# Design review: a nanobody against a Vibrio winged helix-turn-helix domain

The target is a winged helix-turn-helix domain-containing protein from Vibrio, possibly a single domain of it. All structures and outcomes here are computed, and none is measured in an assay.

Target sequence: PLFRSYITKSFSPRELLARIKTILRRSHVSSSTKLARKIRFGEWQIDTVTRQLIHIPSHAIKQLSGADLTLLSLFVSNSESILSRDDIAREIWGREADPLERGIDVQISRLRHHLEDKDRSLIITVRNKGYMLTTQAQYE

Starting nanobody, numbered sequentially along its chain: EVQLVESGGGVVQPGGSLRLSCVASRIDIRDNNMAWYRQTPGNQRDWLATIPDTGATRYADSVKGRFTVSRDNAKNTVYLQMNSLRPEDTALYYCRDIDNNYWGQGTLVTVSS

Modelled complex:
Amino acid sequence: PLFRSYITKSFSPRELLARIKTILRRSHVSSSTKLARKIRFGEWQIDTVTRQLIHIPSHAIKQLSGADLTLLSLFVSNSESILSRDDIAREIWGREADPLERGIDVQISRLRHHLEDKDRSLIITVRNKGYMLTTQAQYE
Amino acid sequence: EVQLVESGGGVVQPGGSLRLSCVASRIDIRDNNMAWYRQTPGNQRDWLATIPDTGATRYADSVKGRFTVSRDNAKNTVYLQMNSLRPEDTALYYCRDIDNNYWGQGTLVTVSS
């Protein structure tokens, strides 16, 4: 499944619940949003055609590895939702994370570096649960 | 039962200020990432700001410079100070405990003359 918007209409509780469920499905199943040409989040933009990460204020273009870009796309497609280490491992490696493995943490650290997220406020750590991109993604 | 209860909403004139509170009960929020959102009818809920467990507070461009998030751990409370309010800030405002994915019921802010 999957919403539309209104500009002036009041909601019944049933309508509000339906809209919340649509938002949650969209956040969980984000394949339709992957068709947008450009995706903006915070000060950054991904151009899905060129597969480049752009820093909007400076216009700088960053080249990311395939793994880094895959991870970034996963976060952007699931903005504001917690991604577990297993979620990330499945996307990047096709398998669940080993509890003793530090590879996911390394991948996050590299992504934070590319995003200049030194204070860890853009991709936050949620203790014992995973990681989350805090900003809203805007699709064009 | 864990609850987040927003308060402080009301009617205010454009250019005015309001401070919203989000009080948590039965959970200690001092170690939790907390956020504020708002929603108008017919639209998706908009993220406004996150005050993380560690790290800098981040704000949406639409409110940066006008809104400030803070917390008072002794009162188990997060605040949203809203200044220079505009009619487009009229919305139902929600607090979220990101770590536990709890949402409050919301408090209504109406900005009109």
């Amino acid at each position: 499944p999957l919403f539309r918007s209104y500009i002036t209409k009041s909601f019944s509780p049933r309508e509000l619940l339906a809209r919340i469920k649509t938002i949650l499905r969209r956040s969980h199943v984000s394949s339709s949003t992957k068709l947008a040409r450009k995706i903006r989040f915070g000060e950054w933009q991904i151009d899905t055609v060129t597969r480049q990460l752009i820093h909007i204020p400076s216009h700088a273009i960053k080249q990311l590895s395939g793994a880094d870009l895959t991870l970034l796309s996963l976060f952007v497609s699931n903005s504001e939702s917690i991604l577990s280490r297993d979620d990330i491992a499945r996307e990047i490696w096709g398998r669940e994370a080993d509890p003793l493995e530090r590879g996911i943490d390394v991948q996050i650290s590299r992504l934070r570096h590319h995003l200049e997220d030194k204070d860890r406020s853009l991709i936050i750590t949620v203790r014992n649960k995973g990681y989350m991109l805090t900003t809203q993604a805007q699709y064009e | 039962e864990v609850q987040l209860v927003e308060s402080g909403g009301g009617v205010v004139q454009p250019g005015g200020s309001l401070r919203l509170s989000c009080v948590a009960s039965r959970i200690d929020i001092r170690d939790n990432n907390m956020a504020w959102y708002r929603q108008t009818p017919g639209n998706q809920r908009d993220w406004l700001a996150t005050i993380p467990d560690t790290g800098a507070t981040r704000y949406a461009d639409s409110v940066k410079g006008r809104f400030t998030v803070s917390r008072d751990n002794a009162k188990n409370t997060v605040y949203l100070q809203m200044n220079s309010l505009r009619p487009e800030d009229t919305a139902l405002y929600y607090c979220r405990d990101i770590d536990n994915n709890y949402w409050g019921q919301g408090t209504l802010v109406t900005v009109s003359s």

The nanobody sits across a patch of strands and loops. In CDR1, N33 rests on target I124 and hydrogen-bonds to the backbone of T125, while D31 and N32 reach target R127. In CDR2, T50 meets target T134, D53 pairs with R127, and R58 lies against S121 and L122. In CDR3, R96 binds the backbone of target E80, I98 covers I124 and M132, and D99 spans V126, R127 and K129. Framework residues R45, W47 and D61 contact target Q136, T135 and R40, respectively.

Substitutions are always in the nanobody, and each variant is built on and compared with the current lead, initially this design.

## N33->W / A56->N

The modelled interaction gets much weaker, and the pair is dropped. With no reliable pose, the new contacts are unknown. A56 only grazes target D119 and S121, whereas N33 binds the T125 backbone, so the bulky tryptophan is the likelier cause.

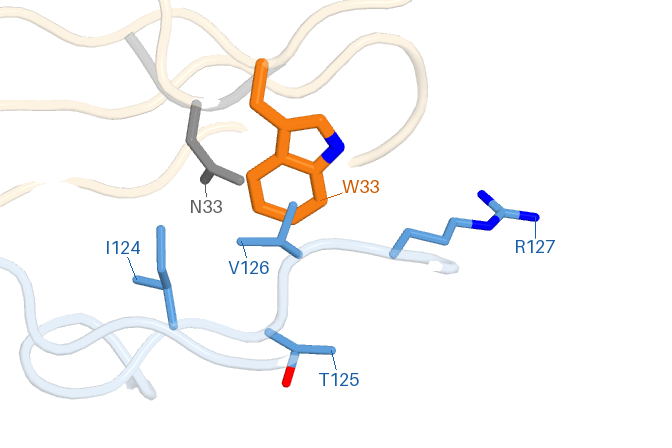
N33->W near target I124, T125, V126 and R127, with the old side chain gray, the new one orange and the target blue. Each close-up shows one of several predicted models, with close polar atoms joined by dashes; the text follows the consensus of the predictions, so the two can differ.

## D99->N / N101->D

This variant is expected to be a stronger binder and becomes the current lead. N99 gives up the salt bridge to target R127 but stays against V126 and keeps its backbone hydrogen bond to K129. Position 101 has no stable contact before or after. The pose shifts, and binder R58 gains a salt bridge to target D117. That may contribute, though neither substitution can be credited alone.

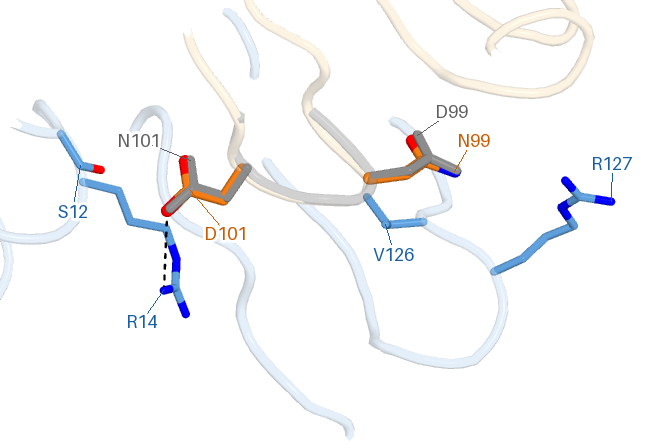
D99->N / N101->D with target S12, R14, V126 and R127, the old binder overlaid on the new pose.

## T50->H / R96->E

Together these are predicted to be very damaging, and the lead stands. The variant cannot be placed with confidence. Histidine may crowd target T134, where T50 fits, while glutamate cannot donate R96's hydrogen bond to the E80 backbone and brings a like charge near that acid. Either could be responsible.

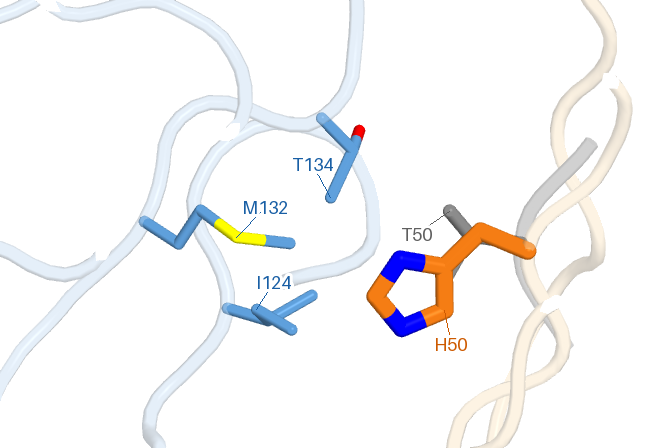
T50->H beside target I124, M132 and T134.

## N99->F

Phenylalanine is predicted to be severely harmful and is not kept. N99 lies against target V126 with its backbone bonded to K129, but F99 yields no dependable pose. Aspartate and asparagine both sit here, suggesting a site too tight or too polar for an aromatic ring.

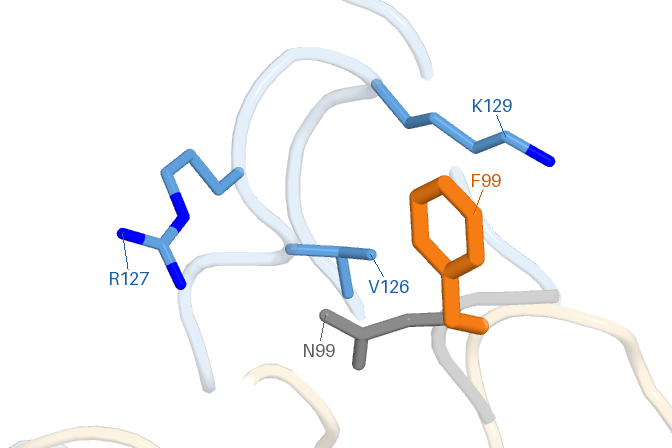
N99->F beside target V126, R127 and K129.

## A56->G / I98->L / N100->D

The modelled interaction gets stronger, and all three substitutions carry forward. N100 only brushes target K129, whereas D100 forms a salt bridge with it. L98 covers I124 and M132 as isoleucine did, and G56 stays peripheral, near D119. The pose moves, bringing binder P52 against target S121. The new charge pair is a plausible benefit, but is not tested alone.

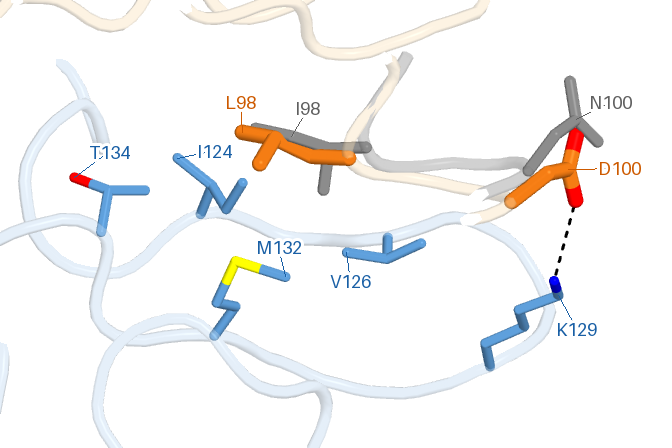
I98->L / N100->D with target I124, V126, K129, M132 and T134.

## L98->I / D101->N

This double reversion is expected to be a weaker binder, so L98 and D101 stay. Position 98 still touches target I124 and M132, and 101 still has no lasting partner, so their own contacts do not explain the loss. The pose shifts and puts binder D61 near target E43, where like charges may repel.

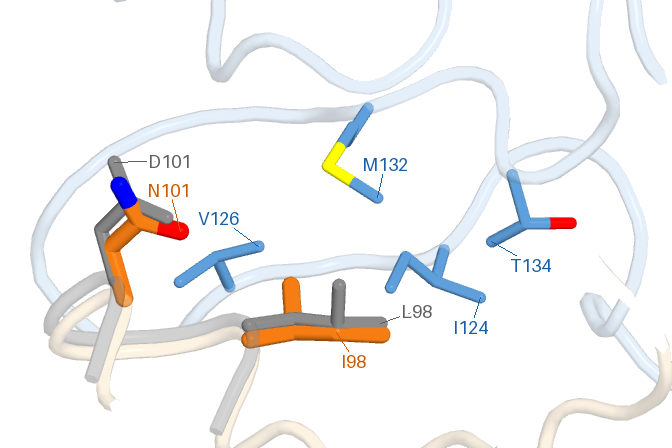
L98->I / D101->N with target I124, V126, M132 and T134.

## T57->I

Isoleucine is predicted to be tolerated, without displacing the lead. T57 skims target D119 and S121, and I57 skims only S121. In a shifted pose, binder G56 gains a backbone-to-backbone hydrogen bond with D119, while P52 loses contact with S121 and I124. These changes may offset each other.

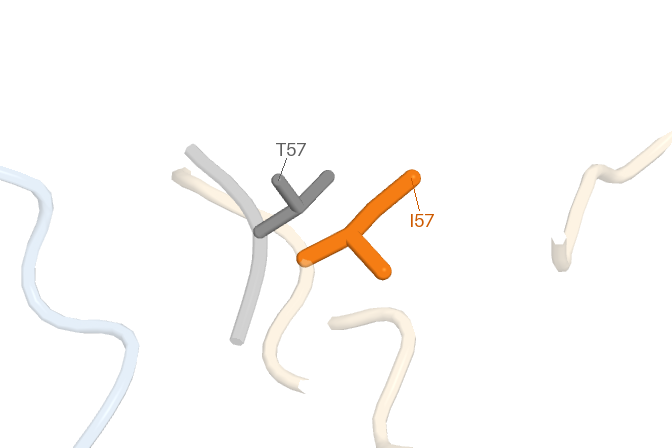
T57->I, with no target residue close enough to draw.

## R58->K

The predicted binding is essentially unchanged, and the lead keeps arginine. R58 forms salt bridges with target D117 and D119, hydrogen-bonds to S121 and lies along S121 and L122. K58 loses the polar bonds but keeps the packing and adds T134. Those particular bonds therefore seem dispensable when a long, positive side chain remains.

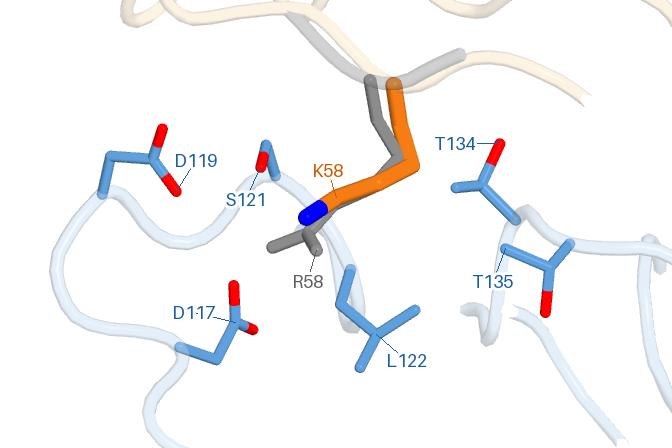
R58->K among target D117, D119, S121, L122, T134 and T135.

## G56->A / L98->I / N99->D

These reversions are predicted to be strongly damaging and are discarded. Locally they look reasonable: A56 gains a backbone hydrogen bond to target D119, I98 still covers I124 and M132, and D99 recovers its salt bridge with R127. However, the pose shifts, and binder D31 and D100 lose their salt bridges to R127 and K129. D99 may compete with these acids, though its effect is not isolated.

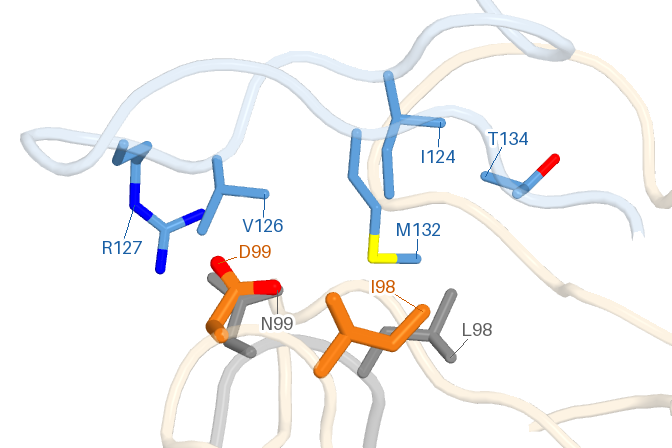
L98->I / N99->D with target I124, V126, R127, M132 and T134.

## P52->R / R58->K / R96->I

The variant is expected to be a far weaker binder, leaving the lead in place. No trustworthy pose emerges. Since K58 is tolerated alone, suspicion falls on the others: arginine may not fit where P52 meets target S121 and I124, and isoleucine cannot make R96's side-chain hydrogen bond to the E80 backbone.

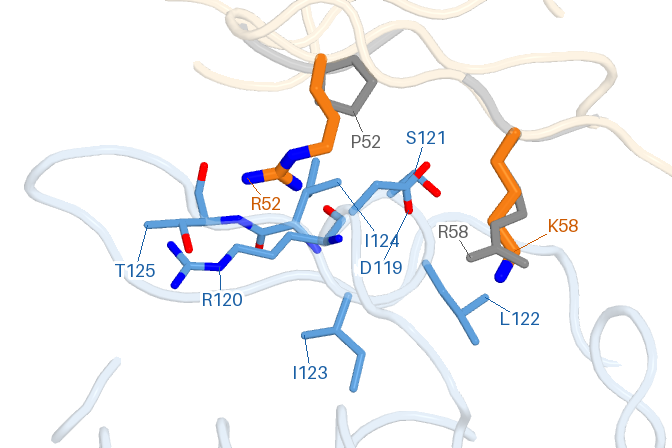
R58->K / P52->R overlaid on the earlier pose, along target D119 through T125.

## P52->T

Threonine is predicted to be advantageous and joins the current lead. P52 touches target S121 and I124, while T52 touches only S121. The pose adjusts, and binder R58 now also rests on target T134. Removing proline's rigid ring may let CDR2 settle more favorably, an inference the contacts alone cannot confirm.

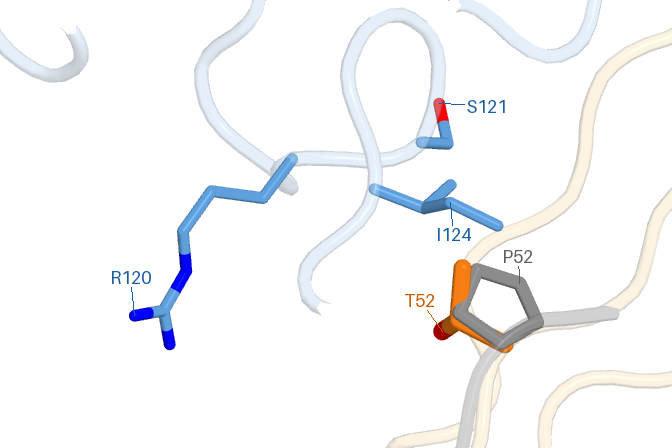
P52->T near target R120, S121 and I124.

## R58->M

With methionine, the modelled interaction gets far weaker, so R58 stays. Its bonds to target D117, D119 and S121 and its packing on L122 and T134 give way to an uncertain pose. Methionine is long and flexible like the tolerated lysine, but neutral, which suggests that positive charge matters beside this acidic loop.

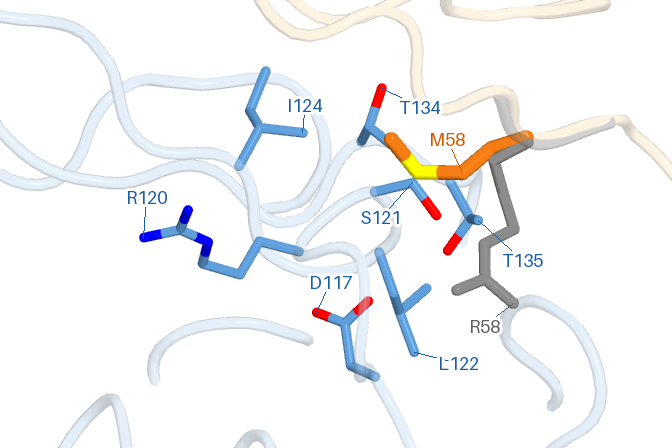
R58->M overlaid on the earlier pose, with target D117, S121, L122 and T134 among its neighbors.

## L98->R / N99->D

The pair is predicted to be very harmful and is set aside. The complex has no convincing arrangement. Arginine puts a charge where L98 meets hydrophobic target M132, which is probably costly. D99 replaces the neutral residue against V126 and may add to the loss.

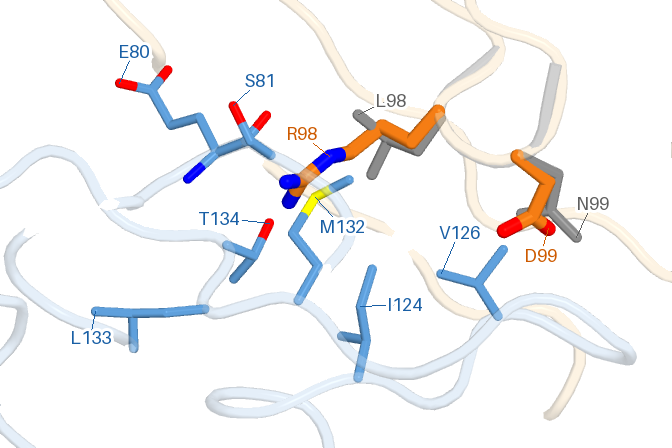
L98->R / N99->D overlaid on the earlier pose, near target E80, I124, V126, M132 and T134.

## D31->Y / G56->A

This combination is predicted to be harmless but no improvement, and is not adopted. Y31 loses the salt bridge to target R127 while still lying against it, and A56 makes closer contact with D119. Binder L98 regains target I124 as R58 leaves T134. Packing may make up for the lost charge pair.

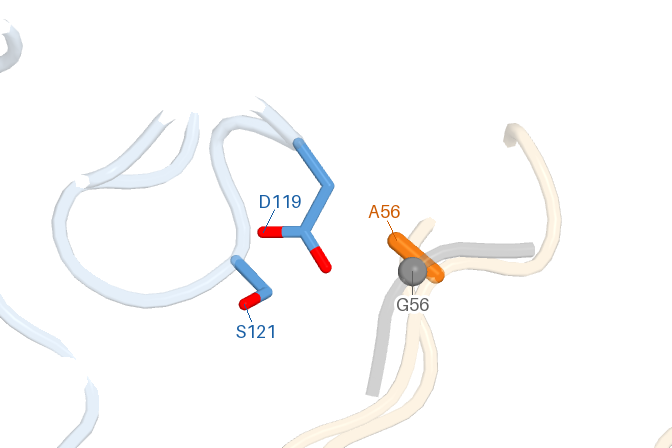
G56->A beside target D119 and S121.

## T52->Q / D100->A

A much weaker binder is expected, and the lead is retained. The pose is unresolved. Glutamine may be too long for the spot where T52 meets target S121, and alanine removes D100's salt bridge to K129. Their separate effects are unknown.

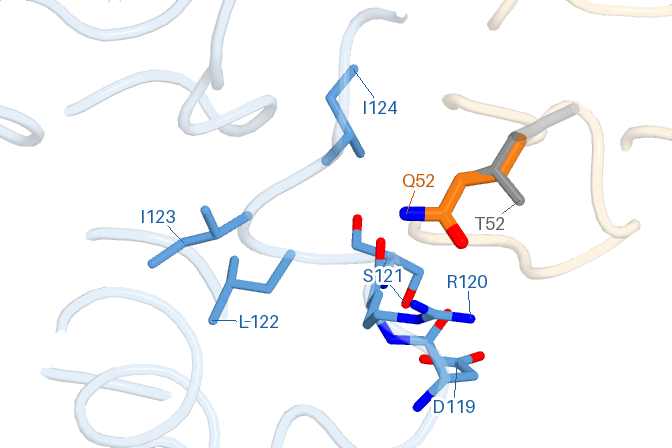
T52->Q overlaid on the earlier pose, along target D119 through I124.

## T57->S / R58->K / L98->I

The modelled interaction gets weaker, and none of these is kept. S57 gains a backbone hydrogen bond to target S121, and I98 reaches I124 as well as M132. K58 preserves the packing but loses the bonds to D117, D119 and S121, and binder W47 loses its backbone hydrogen bond to target Q136. Every return to I98 accompanies a predicted loss, though always alongside other substitutions.

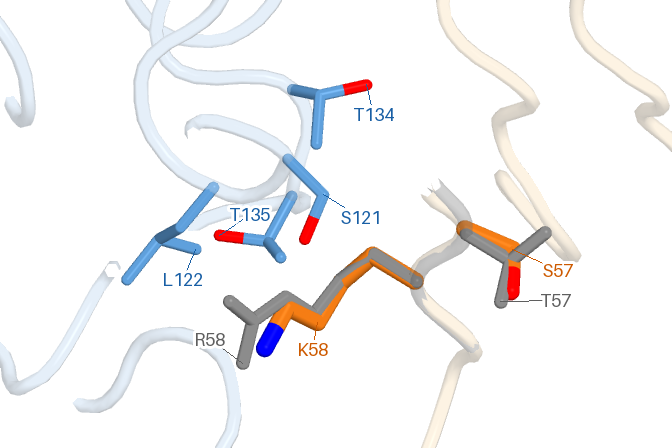
R58->K / T57->S with target S121, L122, T134 and T135, the old binder overlaid on the new pose.

## G56->K

Lysine is predicted to be tolerated, and the lead stays as it is. G56 grazes target D119 and S121, while K56 lies against D119 without forming a salt bridge. Binder D53 pairs with target R127, and R58 loses contact with T134. This edge position seems to have room to spare.

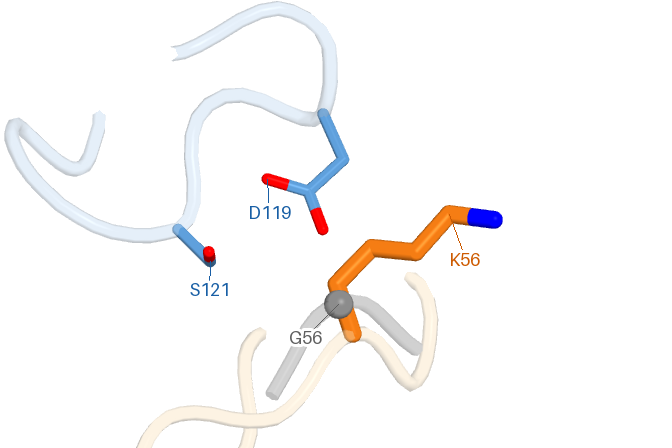
G56->K beside target D119 and S121.

## The resulting design

The best design overall is the lead established by P52->T. It carries P52->T / A56->G / I98->L / D99->N / N100->D / N101->D, has a confidently modelled interface, and is expected to be a much stronger binder than the start.

Final sequence: EVQLVESGGGVVQPGGSLRLSCVASRIDIRDNNMAWYRQTPGNQRDWLATITDTGGTRYADSVKGRFTVSRDNAKNTVYLQMNSLRPEDTALYYCRDLNDDYWGQGTLVTVSS

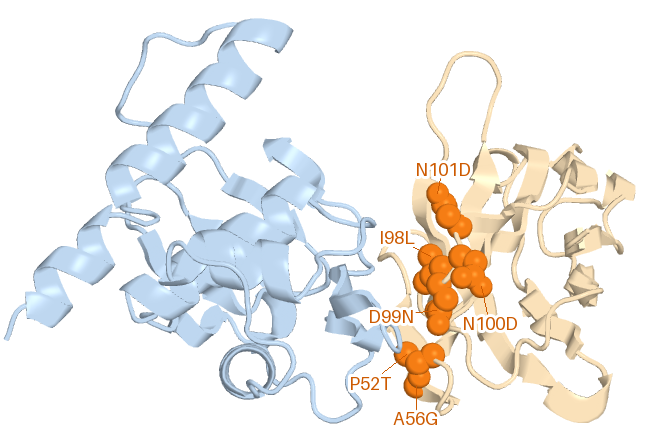
The final complex, with the target pale blue, the binder pale orange and side chains that differ from the start as orange spheres.

## What this target wants

The predictions favor compact side chains along the target's I124 to V126 stretch and M132, with complementary charges around them. Binder N33 binds the T125 backbone, L98 supplies hydrophobic contact with M132, and the small, neutral N99 rests on V126. Position 58 needs a long, positive side chain near target D117 and D119, and threonine suits position 52 against S121. Binder D100 pairs with target K129, and D101 is worth keeping provisionally despite having no steady contact.

Further support comes from binder R96 and Y37 at target E80, T50 and W47 along T134 to Q136, D61 at R40, and K64 at E43. Positions 56 and 57 appear permissive, and the salt bridge from binder D31 to target R127 seems replaceable.

The clearest things to avoid are phenylalanine at 99 and methionine at 58, each predicted to be very damaging alone. Combined substitutions also argue, less directly, against larger residues at 33, 50 and 52, replacing R96, isoleucine or arginine at 98, aspartate at 99, and removing the acid at 100.